# A helical minibinder on a Sulfolobus DUF4143 protein

The surface we are looking at is a stretch of leucines and aromatic rings, mostly on helices, with a polar loop at one side and lysines and arginines around its edges. It belongs to a DUF4143 domain-containing protein from an unclassified Sulfolobus, and a 65-residue binder covers it with its second and third helices.

The target sequence: MRDIQSKWKRFILFFLNNFSFSVKALDVSPKKVYVTDNGFTKIFGKISRGILLETLVAQFLYKLALRERFQLFYWHENEEVDFILVKDNVVQPIQVAYEINNEETLEREIKGIKLFLNKLNSDQYRDKFIIETPQIIVYRGEEKKIENMKIITAKKFFLESLHETR

The starting binder: MDLKERLKKAVEEDDEEEFAEVLSEATAQLFEYAKKAVKSNSKEDIKKFDEILDLIIQSMIAWAQ

A model of the two together, with the target as the first chain:
């Protein structure tokens, strides 16, 4: 009884719904799908290193969400944010990029976060949510703050996220 | 068995099944080392976590070539 309760391998896939700013809106967007265990990737063949890093982060956030009792979404309209973490009225956008090695790449990676934040800051929603600092998770690159966002390595992100638990 | 040597060999031989199997084991070790490192807050445990994270990511890069 004790040992078998920790096994997550019973669920091969997990799904994220698109985040909705309105509780009244029905969101019929496609779900985003991830594998729970990277051993299952042999079914899909070779996948890009960007998708593998995103999947690793998704698996971590999925486990963390169960432990810390927050909800996990993606967000997509004209642009995309890989993950939206929600607990009560606190919202945190998270992007994943393999690396950010020039200004053009940086602008592409933050464009989705900027659009998401602009909608949160609209008159309709401005006072309804508390925004935690958005994070852009990278494998390689300098950690820094830019435009009220934090670029952080995956190594540091995983450790800091677990440390923030009680 | 050395996860690093198994991953390197799987990439060199284009052995998809072995790569997936070892990557699954490395990923499981990653999350366990992360939990241990936070609990202990020791430099040794943090280094072990850092090493296996790098192994996973570098192996994915090599696989994607």
């Amino acid at each position: 009884m004790r040992d078998i309760q920790s096994k997550w391998k019973r669920f091969i896939l997990f799904f994220l719904n698109n985040f909705s700013f309105s509780v009244k809106a029905l969101d019929v967007s496609p779900k985003k799908v991830y594998v729970t265990d990277n051993g299952f990737t042999k079914i899909f063949g070779k996948i890009s290193r960007g998708i593998l890093l995103e999947t690793l982060v998704a698996q971590f956030l999925y486990k963390l969400a169960l432990r810390e009792r927050f909800q996990l979404f993606y967000w997509h309209e004209n642009e995309e944010v890989d993950f939206i973490l929600v607990k009560d009225n606190v919202v945190q956008p998270i992007q994943v990029a393999y690396e950010i090695n020039n200004e053009e790449t940086l602008e592409r990676e933050i464009k989705g976060i900027k659009l998401f934040l602009n909608k949160l800051n609209s008159d309709q929603y401005r006072d309804k949510f508390i925004i935690e600092t958005p994070q852009i998770i990278v494998y390689r690159g300098e950690e820094k703050k830019i435009e009220n966002m934090k670029i952080i390595t995956a190594k540091k992100f995983f450790l800091e996220s677990l440390h923030e638990t009680r | 068995m050395d996860l690093k040597e198994r991953l390197k060999k799987a990439v060199e031989e284009d052995d998809e099944e072995e790569f997936a199997e070892v990557l699954s084991e490395a990923t499981a070790q990653l999350f366990e080392y992360a939990k241990k490192a936070v609990k202990s807050n020791s430099k040794e445990d943090i280094k072990k976590f850092d090493e296996i994270l790098d192994l996973i990511i570098q192996s994915m890069i090599a696989w994607a070539q």

Every structure and every change in binding here comes from computation, and none has been measured. Each round mutates the parent, meaning the best binder so far.

## The loop and its neighbors

We begin with S24->V, at a helix 2 serine that hydrogen bonds to the target's D37. The variant ranks worse than the parent. It has no reliable placement on the target, perhaps because valine has no hydroxyl to offer the aspartate.

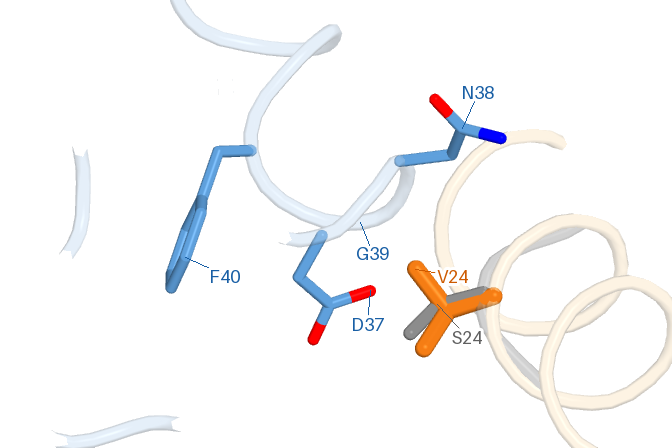
S24->V laid onto the parent's pose near the target's D37 and N38, with the old side chain gray, the new one orange and target residues blue. The close-ups each come from a single predicted structure, whose polar contacts are dashed; the text counts only contacts that most of the models share.

Round two pairs S24->H, at that same serine, with M60->I, where a helix 3 methionine rests on the target's L52. This is a poorer predicted binder, again with an uncertain pose. Histidine may be too bulky, or branched isoleucine may lack methionine's reach.

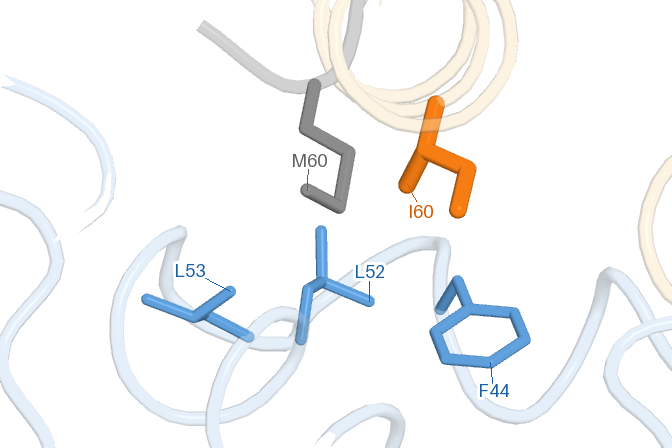
M60->I near the target's F44, L52 and L53.

Next come A20->M and D50->L. The alanine lies against the target's G39, and the aspartate forms a salt bridge with its K155. The pair ranks lower, and its position on the target is unresolved. Crowding against the loop and the loss of a polar partner for the lysine are both plausible causes.

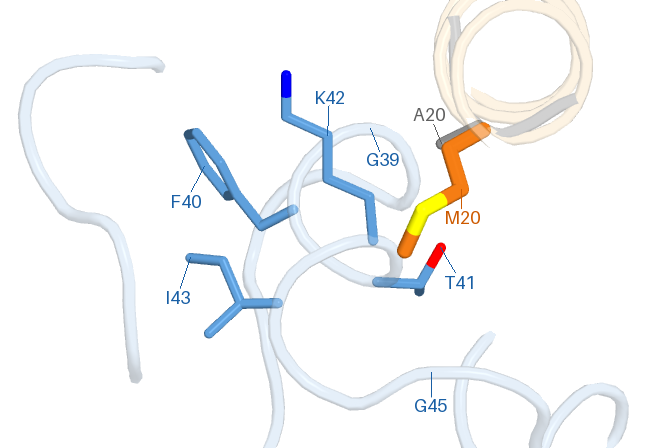
A20->M laid onto the parent's pose along the target's G39 to I43.

Round four is A64->N, near the end of helix 3, where alanine makes no consistent contact. The variant ranks better and becomes the parent. Asparagine hydrogen bonds to the target's T41 and leans on its L52. These additions apparently outweigh the loss of the bond from binder T27 to target N38 and of the contact from binder F31 to target Q59.

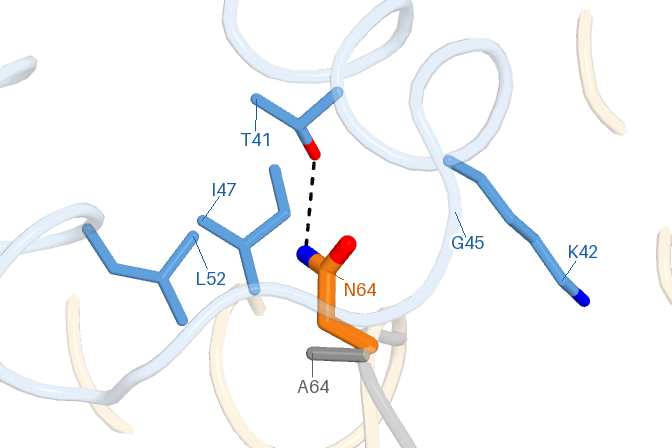
A64->N near the target's T41 and L52, with the old binder laid onto the new pose.

## The hydrophobic middle and its borders

Now take I57->F with W63->E. The isoleucine touches the target's L56 and Y139, and the tryptophan lies along its K42. We get a design expected to be a weaker binder. Yet the ring also reaches the target's L52, L53 and Y98, and the glutamate forms a salt bridge with K42. Binder Q58 loses its bond to target Y139, and binder I61 leaves target Y98, so the larger ring may be displacing its neighbors.

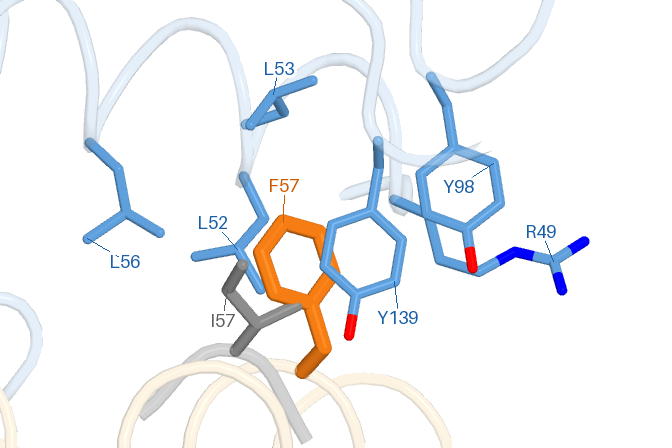
I57->F among the target's L52, L53, L56, Y98 and Y139.

Round six tries I57->T at the same isoleucine, together with E16->Q, where a helix 2 glutamate only grazes the target's G39 and I43. The design ranks far lower and has no dependable pose. A small polar threonine probably suits this greasy spot badly, though its effect is not isolated.

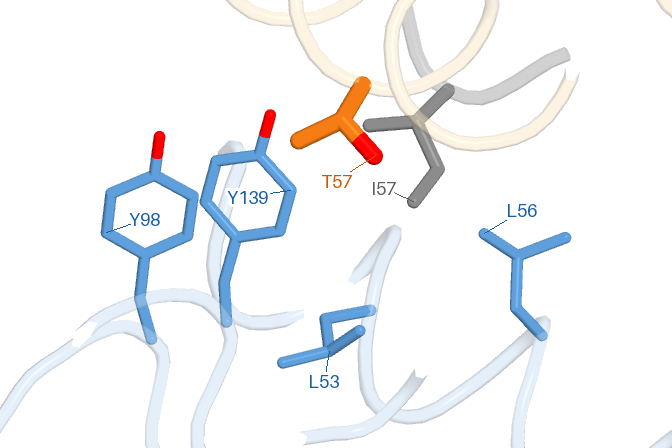
I57->T facing the target's L53, L56, Y98 and Y139.

Then we have F31->D and Q58->T. The phenylalanine sits against the target's F60 and K63, while the glutamine hydrogen bonds to its Y139. The result is a much poorer predicted binder, whose arrangement is left in doubt. Putting a charge where an aromatic ring was nestled is the likelier culprit.

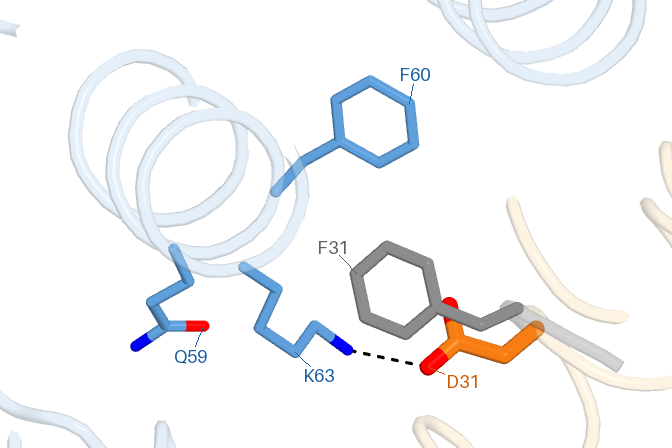
F31->D beside the target's Q59, F60 and K63.

Round eight combines L53->N, at a binder leucine touching the target's K155 and F158, with Q58->R, at the glutamine bonded to its Y139. This ranks far worse, with no trustworthy docking. Asparagine presumably covers the hydrophobic surface poorly, and arginine may be unwelcome near the target's positive charges.

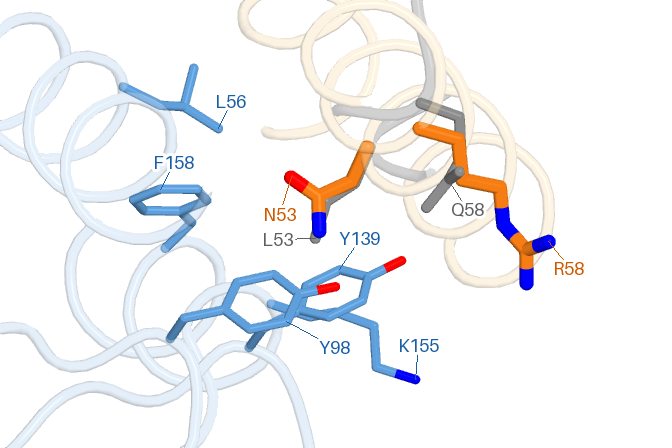
L53->N and Q58->R with the target's L56, Y98, Y139, K155 and F158.

## Along helix 2

T27->S removes a methyl group from a threonine that now just brushes the target's Q59. The variant is expected to be a stronger binder, and we carry it forward. Serine restores the hydrogen bond to the target's N38, perhaps because an unbranched side chain aims its hydroxyl more freely.

The effects spread. Binder E16 bonds to target T41, and binder F31 reaches target L162. On the other side of the ledger, binder K35 nears the like-charged target R67, binder D50 loses its salt bridge, and binder W63 slips off target K42.

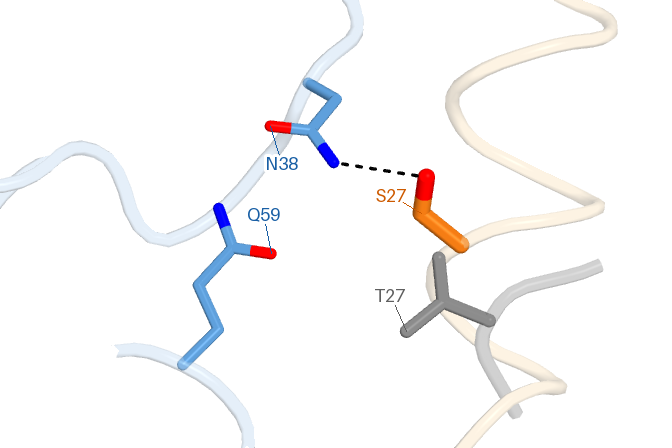
T27->S with the target's N38 and Q59.

Round ten, E16->I, replaces the glutamate now bonded to the target's T41. It ranks lower. Isoleucine finds no lasting partner, and binder N64 loses a hydrogen bond to the backbone of target F44. Losing these bonds with nothing in return may explain the drop.

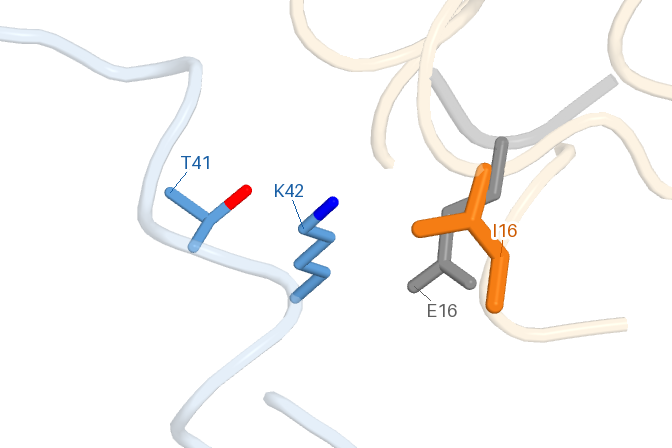
E16->I near the target's T41 and K42.

A34->V enlarges an alanine that lightly touches the target's F60, L159 and L162. This single change gives a far poorer predicted binder. Valine does press against the target's F158, L159 and L162, and the salt bridge from binder D50 returns. But binder F31 loses target L162 and binder L53 loses target F158, suggesting that valine wedges the surfaces apart.

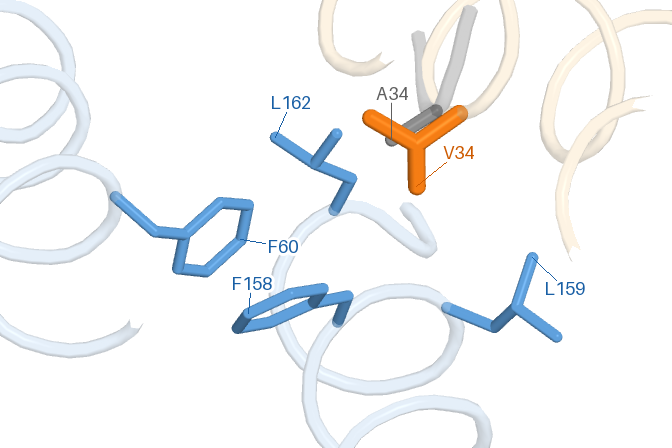
A34->V with the target's F60, F158, L159 and L162.

## Helix 3 and the surrounding rim

Round twelve brings D50->S and I57->L. The aspartate rests on the target's K155 without a salt bridge, and the isoleucine meets its L56 and Y139. The pair ranks higher, so both enter the parent. Serine hydrogen bonds to K155, while leucine adds the target's L52 and L53 to its contacts, and either could be responsible. Binder W63 regains target K42. The bonds from binder E16 to target T41 and binder N64 to target F44 disappear, so neither seems indispensable.

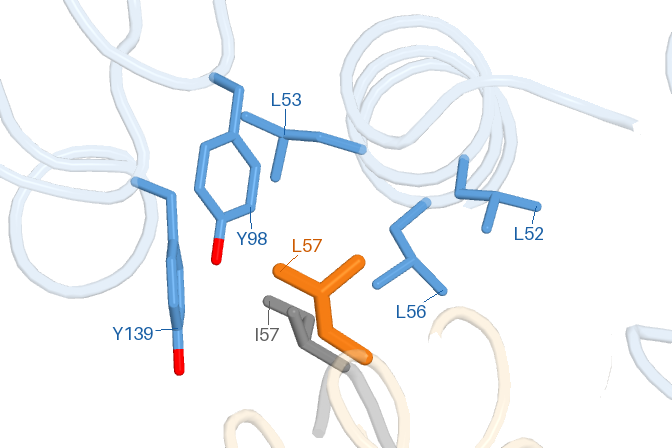
I57->L surrounded by the target's L52, L53, L56, Y98 and Y139.

Next are L23->Q, at a leucine lying on the target's N38, and F49->L, at a ring spanning its K155, F158 and L159. The design is expected to be a much weaker binder. Glutamine gains a hydrogen bond to N38, but binder S27 loses its own, and binder A20 and K35 lose their packing. Leucine at 49 holds only the target's L159. Both a disturbed loop contact and thinner hydrophobic coverage could contribute.

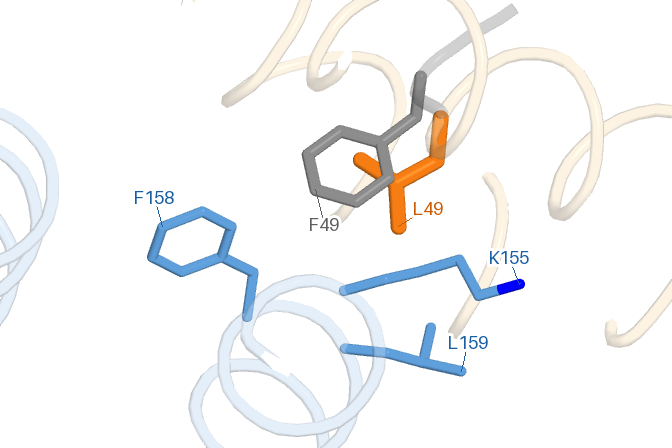
F49->L opposite the target's K155, F158 and L159.

L57->M and Q58->W change the leucine nestled among the target's L52, L53, L56 and Y139, and the glutamine bonded to that tyrosine. The ranking is about the same, and the parent stays. Methionine trades the target's L52 for Y98, tryptophan makes no stable contact, and binder E16 settles on target K42. The glutamine's bond therefore looks expendable, unless something else compensates.

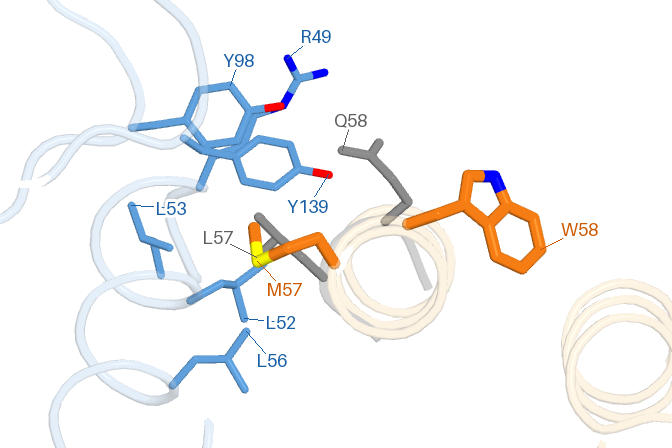
L57->M and Q58->W near the target's R49, L52, L53, L56, Y98 and Y139.

Round fifteen joins E16->A, at a glutamate that only skims the target's K42, with L53->F, at the binder leucine against its K155 and F158. This is a better predicted binder and our new parent. Alanine has no persistent contact. Phenylalanine keeps the leucine's partners and extends to the target's L53, Y139 and A154, while binder I61 gains target L52. Fuller packing by the ring is the natural explanation, though it is not tested alone.

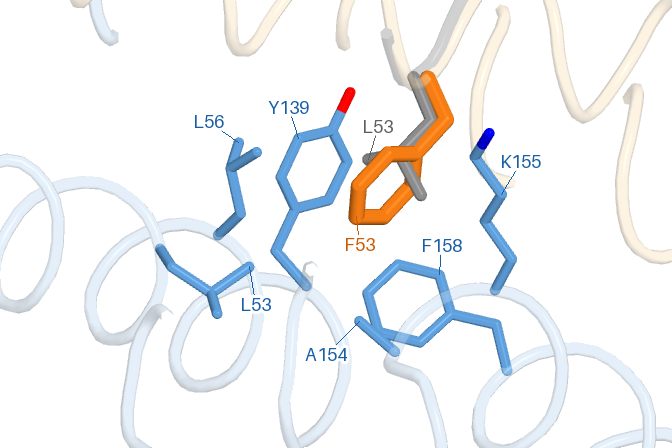
Binder L53->F among the target's L53, Y139, A154, K155 and F158.

Consider F19->S with F49->E. The first ring lies on the target's G39, and the second on its K155, F158 and L159. The variant ranks far worse and cannot be placed with any certainty. Both changes strip away hydrophobic surface, which a nearby lysine for the glutamate seemingly cannot make up for.

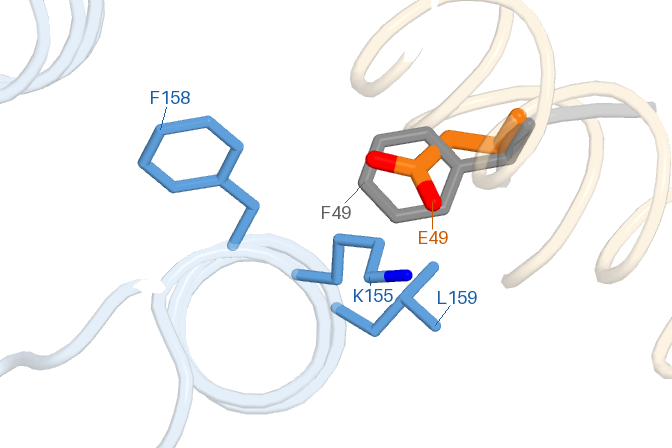
F49->E facing the target's K155, F158 and L159.

K47->Q alters a helix 3 lysine with no regular target contact. The ranking is essentially unchanged, and we keep the parent. Glutamine also stays clear of the target, which probably explains the indifference, although binder W63 loses a backbone hydrogen bond to target K42.

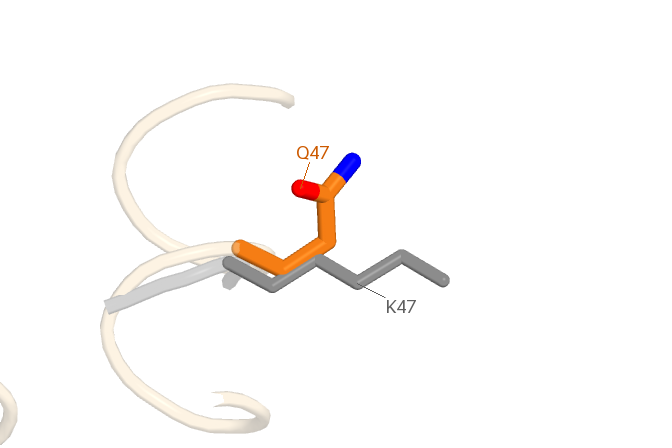
K47->Q, with no target residue close enough to draw.

## The interface as a whole

The best design comes from round fifteen and carries E16->A, T27->S, D50->S, L53->F, I57->L and A64->N. It ranks far higher than the start, and its interface is predicted with confidence.

Its sequence: MDLKERLKKAVEEDDAEEFAEVLSEASAQLFEYAKKAVKSNSKEDIKKFSEIFDLILQSMIAWNQ

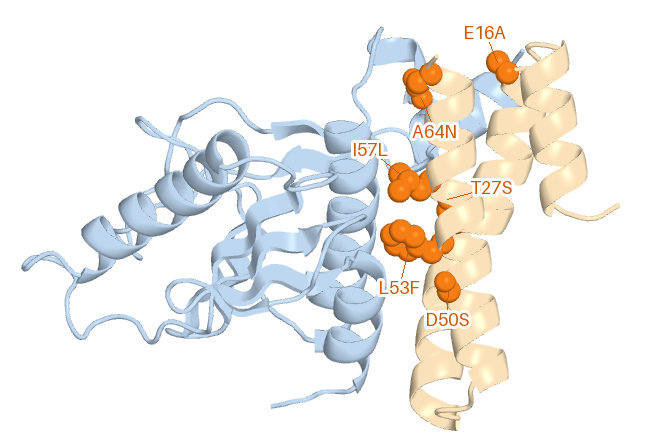
The final complex, with the target pale blue, the binder pale orange and side chains that differ from the start as orange spheres.

So what does this target want? The predictions favor a continuous hydrophobic face. Binder F31, V38, F49 and F53 cover the target's F60, F158, L159 and L162, with aromatic rings favored at 31, 49 and 53. Binder L57, M60 and I61 cover the target's L52 and nearby side chains, and leucine or methionine appears suitable at 57. Much of this evidence comes from paired mutations.

Around that face, the predictions favor compact polar partners: binder S27 for target N38, binder N64 for target T41, and binder S50 with D54 for target K155. Serine is also worth keeping at binder position 24, whereas 47 and perhaps 58 have some latitude.

They disfavor polar or charged replacements in the hydrophobic face, valine at 24, isoleucine at 16, and extra bulk at 34 and possibly 20. A new contact is a doubtful gain when the neighbors lose theirs to make room for it.